# Mutating a nanobody against a DUF3606 protein

The target is a DUF3606 domain-containing protein from the Rhizobium/Agrobacterium group: MKTEKKKPVPTPVVDPDAADRDAMFKLYQERGPMTDVDLERAGISRESQARNAAAVAERIRLSEQVAA

The starting binder is a 124-residue nanobody: QVQLQESGGGLVQAGGSLRLSCTTSGRILSRYPMSWFRQAPGEEREFVGAISWSDGSTYYADSVKGRFTISRDNAKNTFYLQMNSLKTEDTAVYYCAALPFLLSIKLPSLALYWGQGTQVTVSS

Predicted structure:
């Protein structure tokens, strides 16, 4: 069993998942639902879409509860 | 003001057919991927099938492929689930739903809008 569980600590970077969630939410607000191809053309990989879709859906639901 | 309403449920013998309708408000069919889910007593909601707003492509759960067909009529703001060769295992409440992304069509937890459900009972 290895004790090498430390990750390298790189320079601070932008969280790409947070950026992708923000972009997906903004595109939904501007254009409505999008296909996976459209999101990919916007720079959001299929894998990132899958990882982030639940958080974005929750954000959309919350925004529509307050929209009036 | 998004509204979805299912209709067409009922009692049918095994081997029979039934067509469900989901009538939508506004231009939902032209803007949202739409899915059918079903829920038997004591079970979680299960994906049945879906239609993409963008090109009309349809998607089905393996358990219903070849027996169920989804179609739409944009002029009537309605999409349909034609159920053929019904089995007792198809007994459930059927729900239509609108989702925020095409990739989310199989996931009930990601649905934005739901209908109230319509009961389908298949007797032997």
């Amino acid at each position: 069993m290895k004790t090498e569980k430390k990750k390298p600590v790189p320079t601070p970077v932008v969280d790409p998942d947070a950026a992708d969630r923000d972009a997906m939410f903004k595109l939904y607000q501007e254009r409505g639902p999008m296909t996976d191809v459209d999101l990919e053309r916007a720079g959001i990989s299929r894998e990132s879409q899958a990882r982030n879709a639940a958080a974005v859906a929750e954000r959309i639901r919350l925004s529509e509860q307050v929209a009036a | 003001q998004v509204q979805l309403q299912e209709s067409g449920g009922g009692l049918v013998q095994a081997g029979g057919s039934l067509r469900l309708s989901c009538t939508t408000s506004g231009r939902i069919l032209s803007r949202y991927p739409m899915s059918w889910f079903r829920q038997a007593p004591g079970e979680e909601r299960e994906f049945v099938g879906a239609i993409s707003w963008s090109d009309g492509s349809t998607y089905y759960a393996d358990s219903v492929k070849g027996r169920f067909t989804i179609s739409r009529d944009n002029a009537k703001n309605t999409f349909y689930l034609q159920m053929n060769s019904l089995k007792t295992e198809d007994t459930a409440v059927y729900y239509c739903a609108a989702l925020p992304f095409l990739l989310s069509i199989k996931l009930p937890s990601l649905a934005l809008y739901w209908g109230q459900g319509t009961q389908v009972t298949v007797s032997s």

The site combines a target loop, Pro33 to Thr35, with helices bearing nonpolar residues such as Leu39, Val56 and Ile60 and charged ones such as Arg61 and Glu64. Numbering is sequential along each chain and follows no antibody scheme. All structures and mutation effects here are computed predictions, with nothing measured.

## 1. Tyr32Ala and Leu103Phe

Binder Tyr32, in CDR1, hydrogen-bonds to target Tyr28 and touches target Pro33; Leu103, in CDR3, rests against target Gln49. Do Tyr32Ala and Leu103Phe together improve or worsen binding?

Prediction: They worsen it. The variant has no reliable placement on the target. Losing the tyrosine's contacts may matter, but either mutation could be responsible.

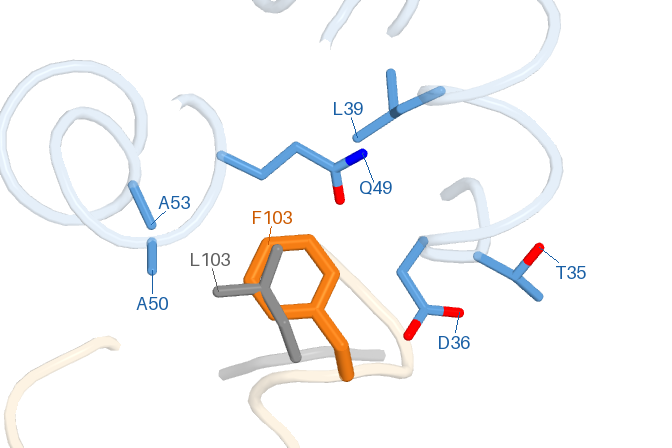
Leu103Phe is shown near target Asp36 and Gln49, with the old side chain gray, the new one orange and target residues blue. Dashes in these pictures mark polar contacts in a single prediction; the text follows the consensus of the predictions, so the two can differ.

## 2. Tyr32Ala and Leu110Asn

Tyr32Ala now accompanies Leu110Asn, which replaces a CDR3 leucine covering target Ala53, Ala54 and Ala57. Is this variant worse at binding than the incumbent, still the starting design?

Prediction: Yes, worse. Its position is uncertain. Polar asparagine probably suits an alanine patch poorly, though its effect cannot be separated from that of Tyr32Ala.

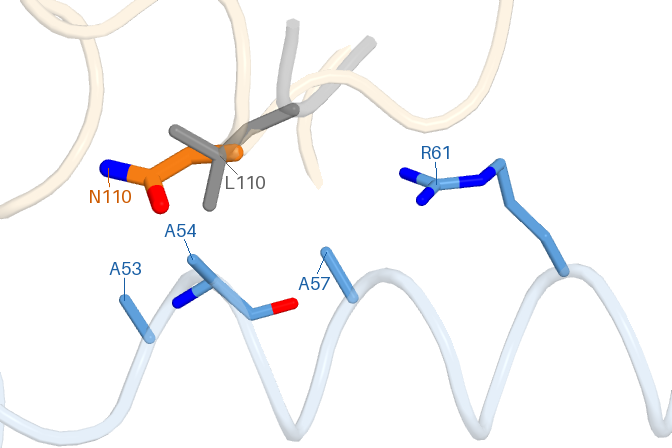
Leu110Asn appears beside target Ala53, Ala54 and Ala57.

## 3. Ser52Lys

Binder Ser52, in CDR2, makes no consistent contact with the target. What is your verdict on Ser52Lys: a help, a hindrance or neither?

Prediction: A hindrance. No dependable bound arrangement emerges, so contacts cannot explain the decline.

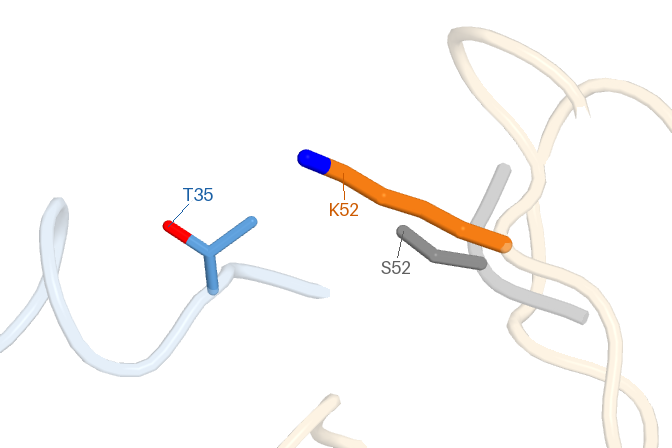
Ser52Lys is drawn with target Thr35.

## 4. Phe101Gly

Phe101, in the binder's CDR3, nestles against target Met24, Leu39 and Val56. Does Phe101Gly make this a weaker binder?

Prediction: Yes, weaker. The variant cannot be placed with confidence. Glycine presumably leaves this hydrophobic cluster uncovered and loosens the loop.

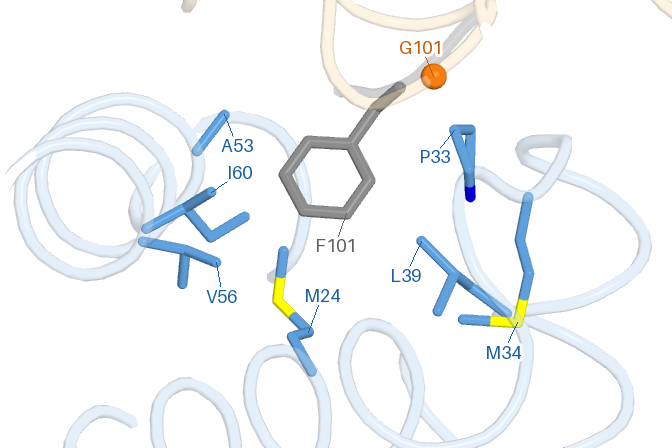
Phe101Gly is shown among target Met24, Leu39, Val56 and Ile60.

## 5. Leu102Phe

The next CDR3 residue, Leu102, lies against target Thr35. Can we adopt Leu102Phe without worrying about losing binding?

Prediction: No, binding likely drops. The geometry of the complex is unresolved; a rigid ring may fit here less easily than leucine.

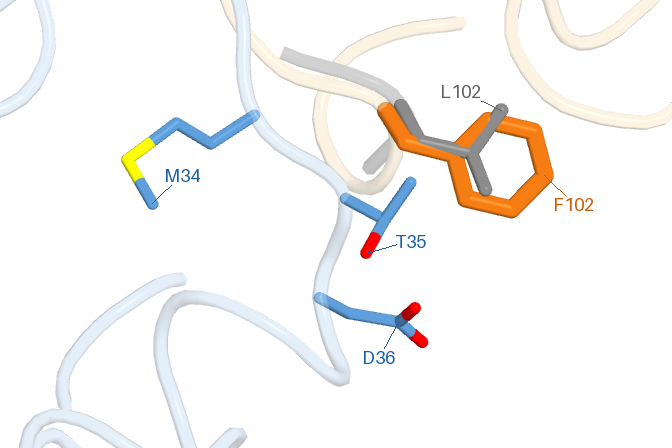
Leu102Phe appears alongside target Met34, Thr35 and Asp36.

## 6. Pro33Leu

The binder's Pro33, in CDR1, touches the target's own Pro33. Can you tell whether Pro33Leu improves or worsens binding?

Prediction: It improves it greatly, and this variant becomes the incumbent. Leu33 still touches target Pro33, but its surroundings shift. Binder Tyr32 moves its hydrogen bond from target Tyr28 to Glu64, and both it and binder Trp53 leave target Pro33. Binder Arg31 gains a backbone hydrogen bond to target Tyr28, while binder Pro100 pairs backbone to backbone with target Met34. Removing proline's constraint plausibly lets the loops settle more favorably.

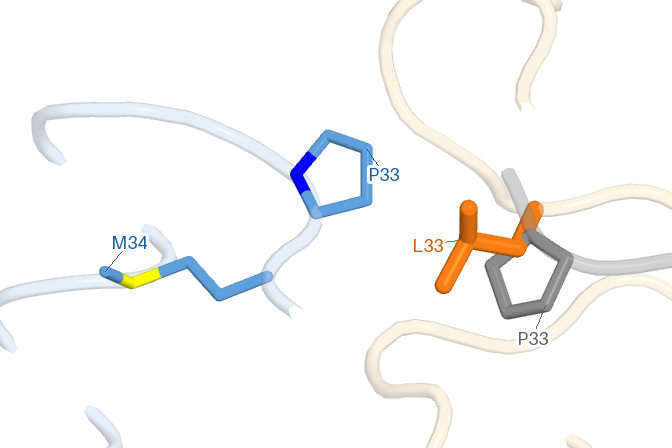
Binder Pro33Leu is shown with target Pro33 and Met34.

## 7. Lys106Gly

Binder Lys106, in CDR3, has no lasting partner on the target. Is the Lys106Gly variant worse at binding than the incumbent?

Prediction: No, they are comparable, and the incumbent stays. Glycine also has no partner. Binder Phe101 loses contact with target Ile60, and binder Ile105 with target Ala50, apparently at little cost.

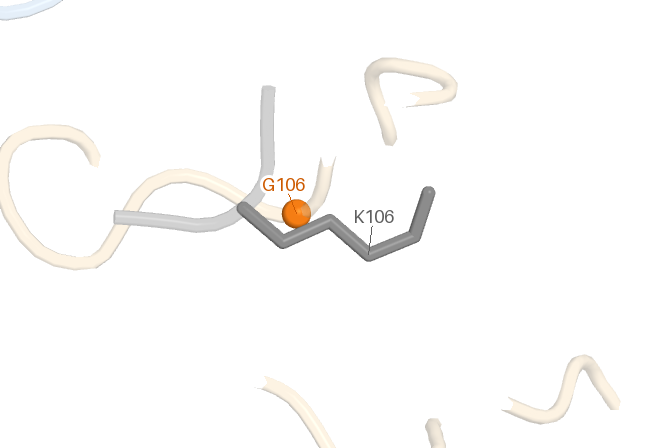
Lys106Gly has no target residue close enough to draw.

## 8. Pro100Gly and Leu103Arg

In CDR3, Pro100 touches target Tyr28 and Ile60 besides bonding to Met34, and Leu103 meets target Asp36 and Gln49. Are Pro100Gly and Leu103Arg together a help, a hindrance or neither?

Prediction: A major hindrance. No trustworthy arrangement is found. Glycine may sacrifice packing and loop rigidity, and arginine may fit poorly, but their effects are entangled.

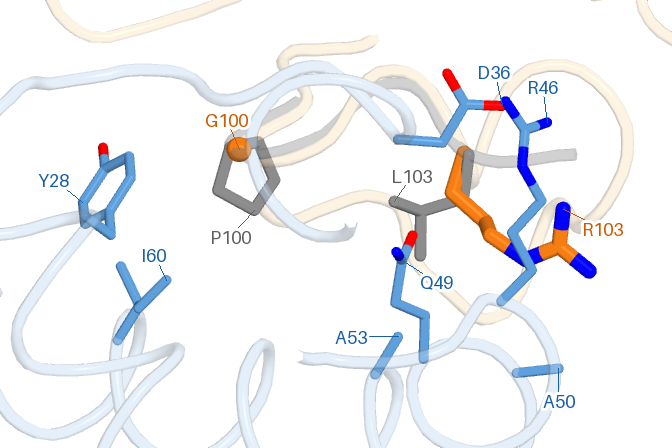
Pro100Gly and Leu103Arg appear with target Tyr28, Asp36, Gln49 and Ile60.

## 9. Ser109Met

Ser109, in CDR3, only grazes target Ala54, Ala57 and Arg61. Does Ser109Met weaken the binder?

Prediction: No, binding is essentially unchanged, and serine stays. Methionine settles against target Ala54, but this small nonpolar contact seems to add little.

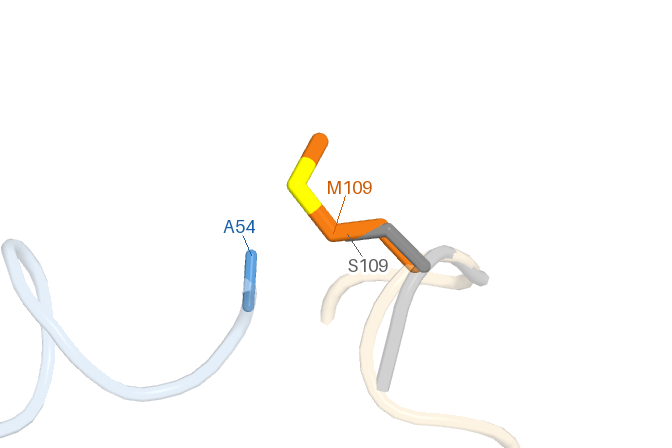
Ser109Met is drawn beside target Ala54.

## 10. Ser52Lys and Ile105Pro

Binder Ser52 still lacks a regular partner, while Ile105, in CDR3, touches target Ala50. Can we adopt Ser52Lys with Ile105Pro without losing binding?

Prediction: Yes, binding should improve, and both join the incumbent. Lys52 reaches target Pro33, binder Tyr59 gains contact with target Thr35, and Pro105 has no stable contact. Since Ser52Lys alone hurts the starting design, Leu33 or Pro105 may help accommodate it, or the proline may supply the gain by stiffening CDR3.

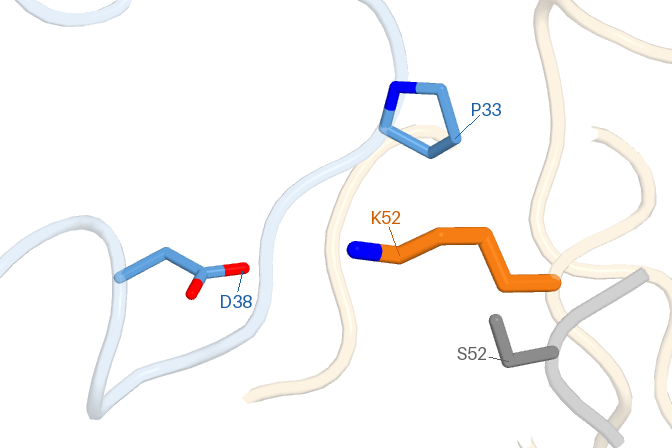
Ser52Lys is shown near target Pro33 and Asp38.

## 11. Leu99Arg

Leu99, in CDR3, just brushes target Pro33. Does Leu99Arg improve or worsen binding?

Prediction: It worsens it. Arginine finds no steady partner, and binder Arg27 loses its packing and salt bridge with target Glu64. The added bulk and charge may disturb CDR1 indirectly.

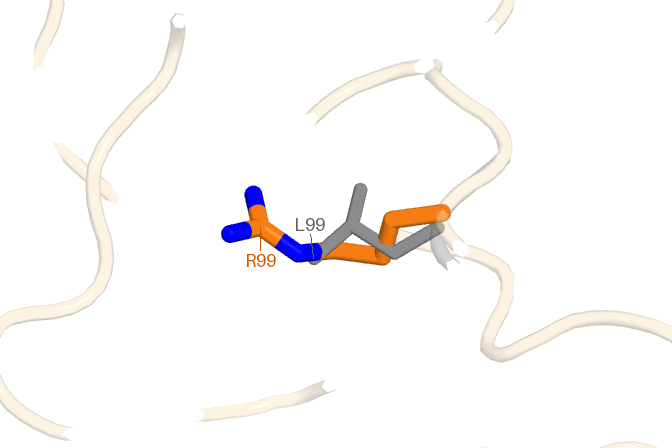
Leu99Arg appears with no target residue within drawing range.

## 12. Tyr32Phe and Leu103Gly

Binder Tyr32 rests on and hydrogen-bonds to target Glu64, while Leu103 contacts target Asp36 and Gln49. Is a variant with Tyr32Phe and Leu103Gly worse at binding than the incumbent?

Prediction: Yes, worse. Both new residues merely skim the target, and binder Arg27 stops packing against target Glu64. Binder Ser104 gains contacts with target Asp36, Arg46 and Gln49 but loses a hydrogen bond to Asp36. The missing hydroxyl, the missing leucine side chain or both could account for the drop.

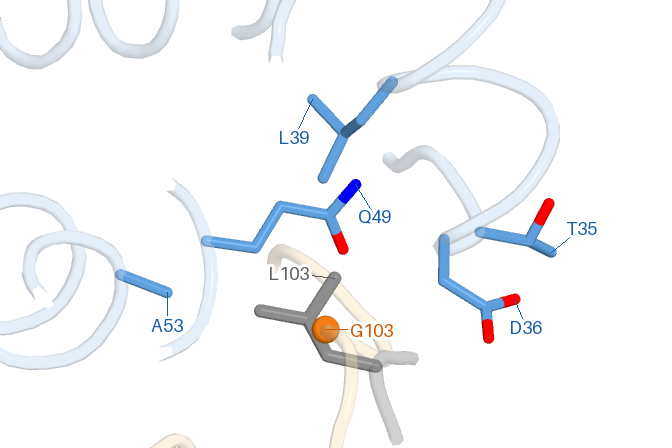
Leu103Gly is drawn with target Asp36, Leu39 and Gln49.

## 13. Lys106Gly

Lys106Gly returns in a binder that now carries Lys52 and Pro105, with Lys106 still making no consistent target contact. Is it a help, a hindrance or neither?

Prediction: A help, and it joins the incumbent. Gly106 has no partner itself, but binder Leu110 gains contact with target Ala54 and Ala57, while Phe101 loses target Met34. Glycine may ease a turn beside Pro105, which would fit its neutral effect beside Ile105.

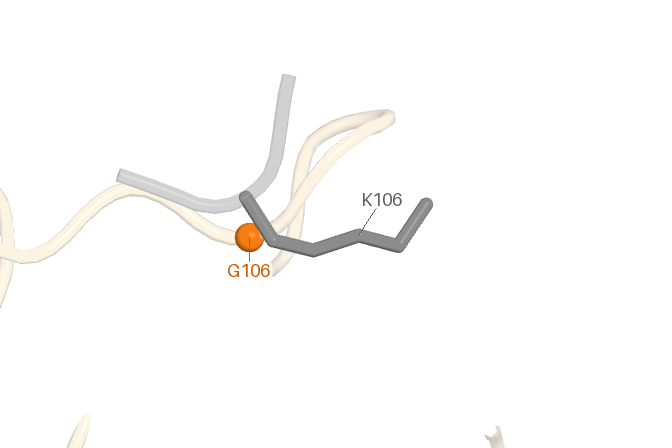
Lys106Gly is shown without target residues, none being near enough.

## 14. Ala111Asp and Tyr113Lys

Late in CDR3, Ala111 makes a backbone hydrogen bond to target Arg61, and Tyr113 hydrogen-bonds to target Glu64. Do Ala111Asp and Tyr113Lys make this a weaker binder?

Prediction: Yes, far weaker. The binder sits differently, and neither new residue holds a target contact. Although the charges look complementary, this region probably depends more on shape and hydrogen-bond geometry.

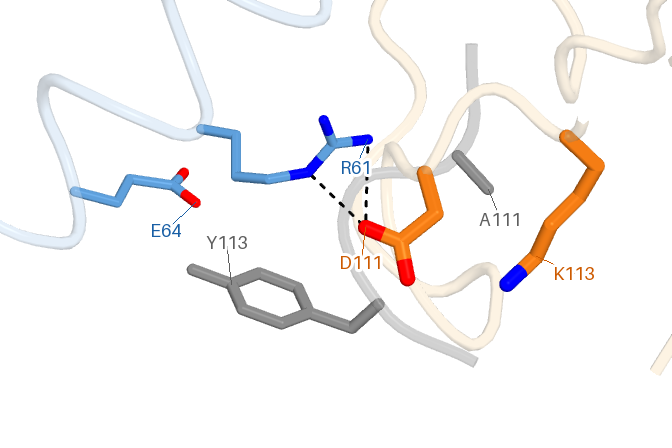
Ala111Asp and Tyr113Lys appear with target Arg61 and Glu64.

## 15. Tyr113Pro

Here only binder Tyr113, the partner of target Glu64, changes. Can we adopt Tyr113Pro without worrying about binding?

Prediction: No, binding likely drops sharply. Pro113 makes no lasting contact, although binder Pro100 picks up target Ala57. Proline cannot supply tyrosine's hydrogen bond and may also distort the backbone.

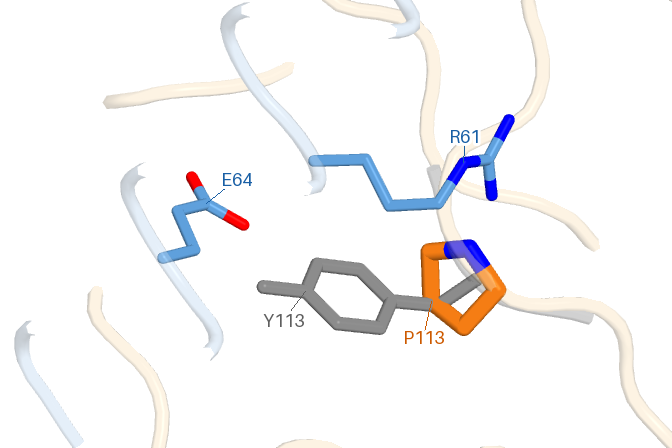
Tyr113Pro is shown near target Arg61 and Glu64.

## 16. Leu102Phe

In the incumbent, Leu102 forms backbone-to-backbone hydrogen bonds with target Met34 and Asp36. Can you tell whether Leu102Phe improves or worsens binding in this setting?

Prediction: It worsens it. Phe102 keeps those bonds and touches target Thr35, and binder Pro100 gains target Ala57, but binder Ser104 loses a hydrogen bond to target Asp36. As in variant 5, the ring may fit the loop awkwardly.

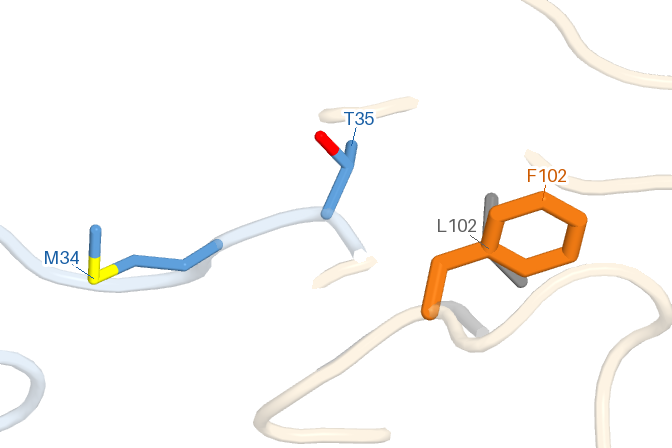
Leu102Phe is drawn beside target Met34 and Thr35.

## What this target wants

The best design is variant 13, which carries Pro33Leu, Ser52Lys, Ile105Pro and Lys106Gly and is predicted to bind far better than the start: QVQLQESGGGLVQAGGSLRLSCTTSGRILSRYLMSWFRQAPGEEREFVGAIKWSDGSTYYADSVKGRFTISRDNAKNTFYLQMNSLKTEDTAVYYCAALPFLLSPGLPSLALYWGQGTQVTVSS

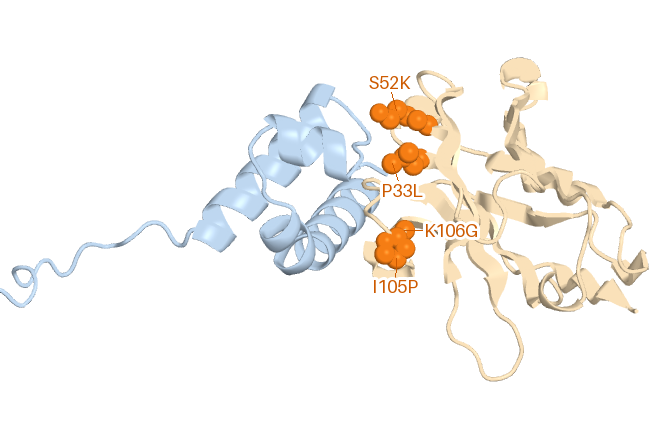
The whole final complex shows the target in pale blue, the binder in pale orange and side chains that differ from the start as orange spheres.

The predictions favor a largely hydrophobic CDR3. Its Phe101 ring meets target Met24, Tyr28, Leu39, Val56 and Ile60, with Pro100 alongside. Binder Leu110 covers the alanine patch, Leu112 lies against target Ala57, Ile60 and Arg61, and Leu103 against target Asp36 and Gln49.

Polar contacts surround this core. Binder Pro100, Leu102 and Ser104 hydrogen-bond along target Met34 and Asp36, binder Arg31 to target Tyr28, and binder Ala111 to target Arg61. Binder tyrosines 32 and 113 both engage target Glu64, and binder Lys52 ends in a salt bridge with target Asp38.

The predictions also favor leucine over proline at binder position 33, and favor Lys52, Pro105 and Gly106 in combination. They disfavor glycine at 101, phenylalanine at 102, arginine at 99 and proline at 113. Replacements at 32, 100, 103, 110 and 111 also fare poorly, but are tested only in pairs, so their individual costs remain uncertain.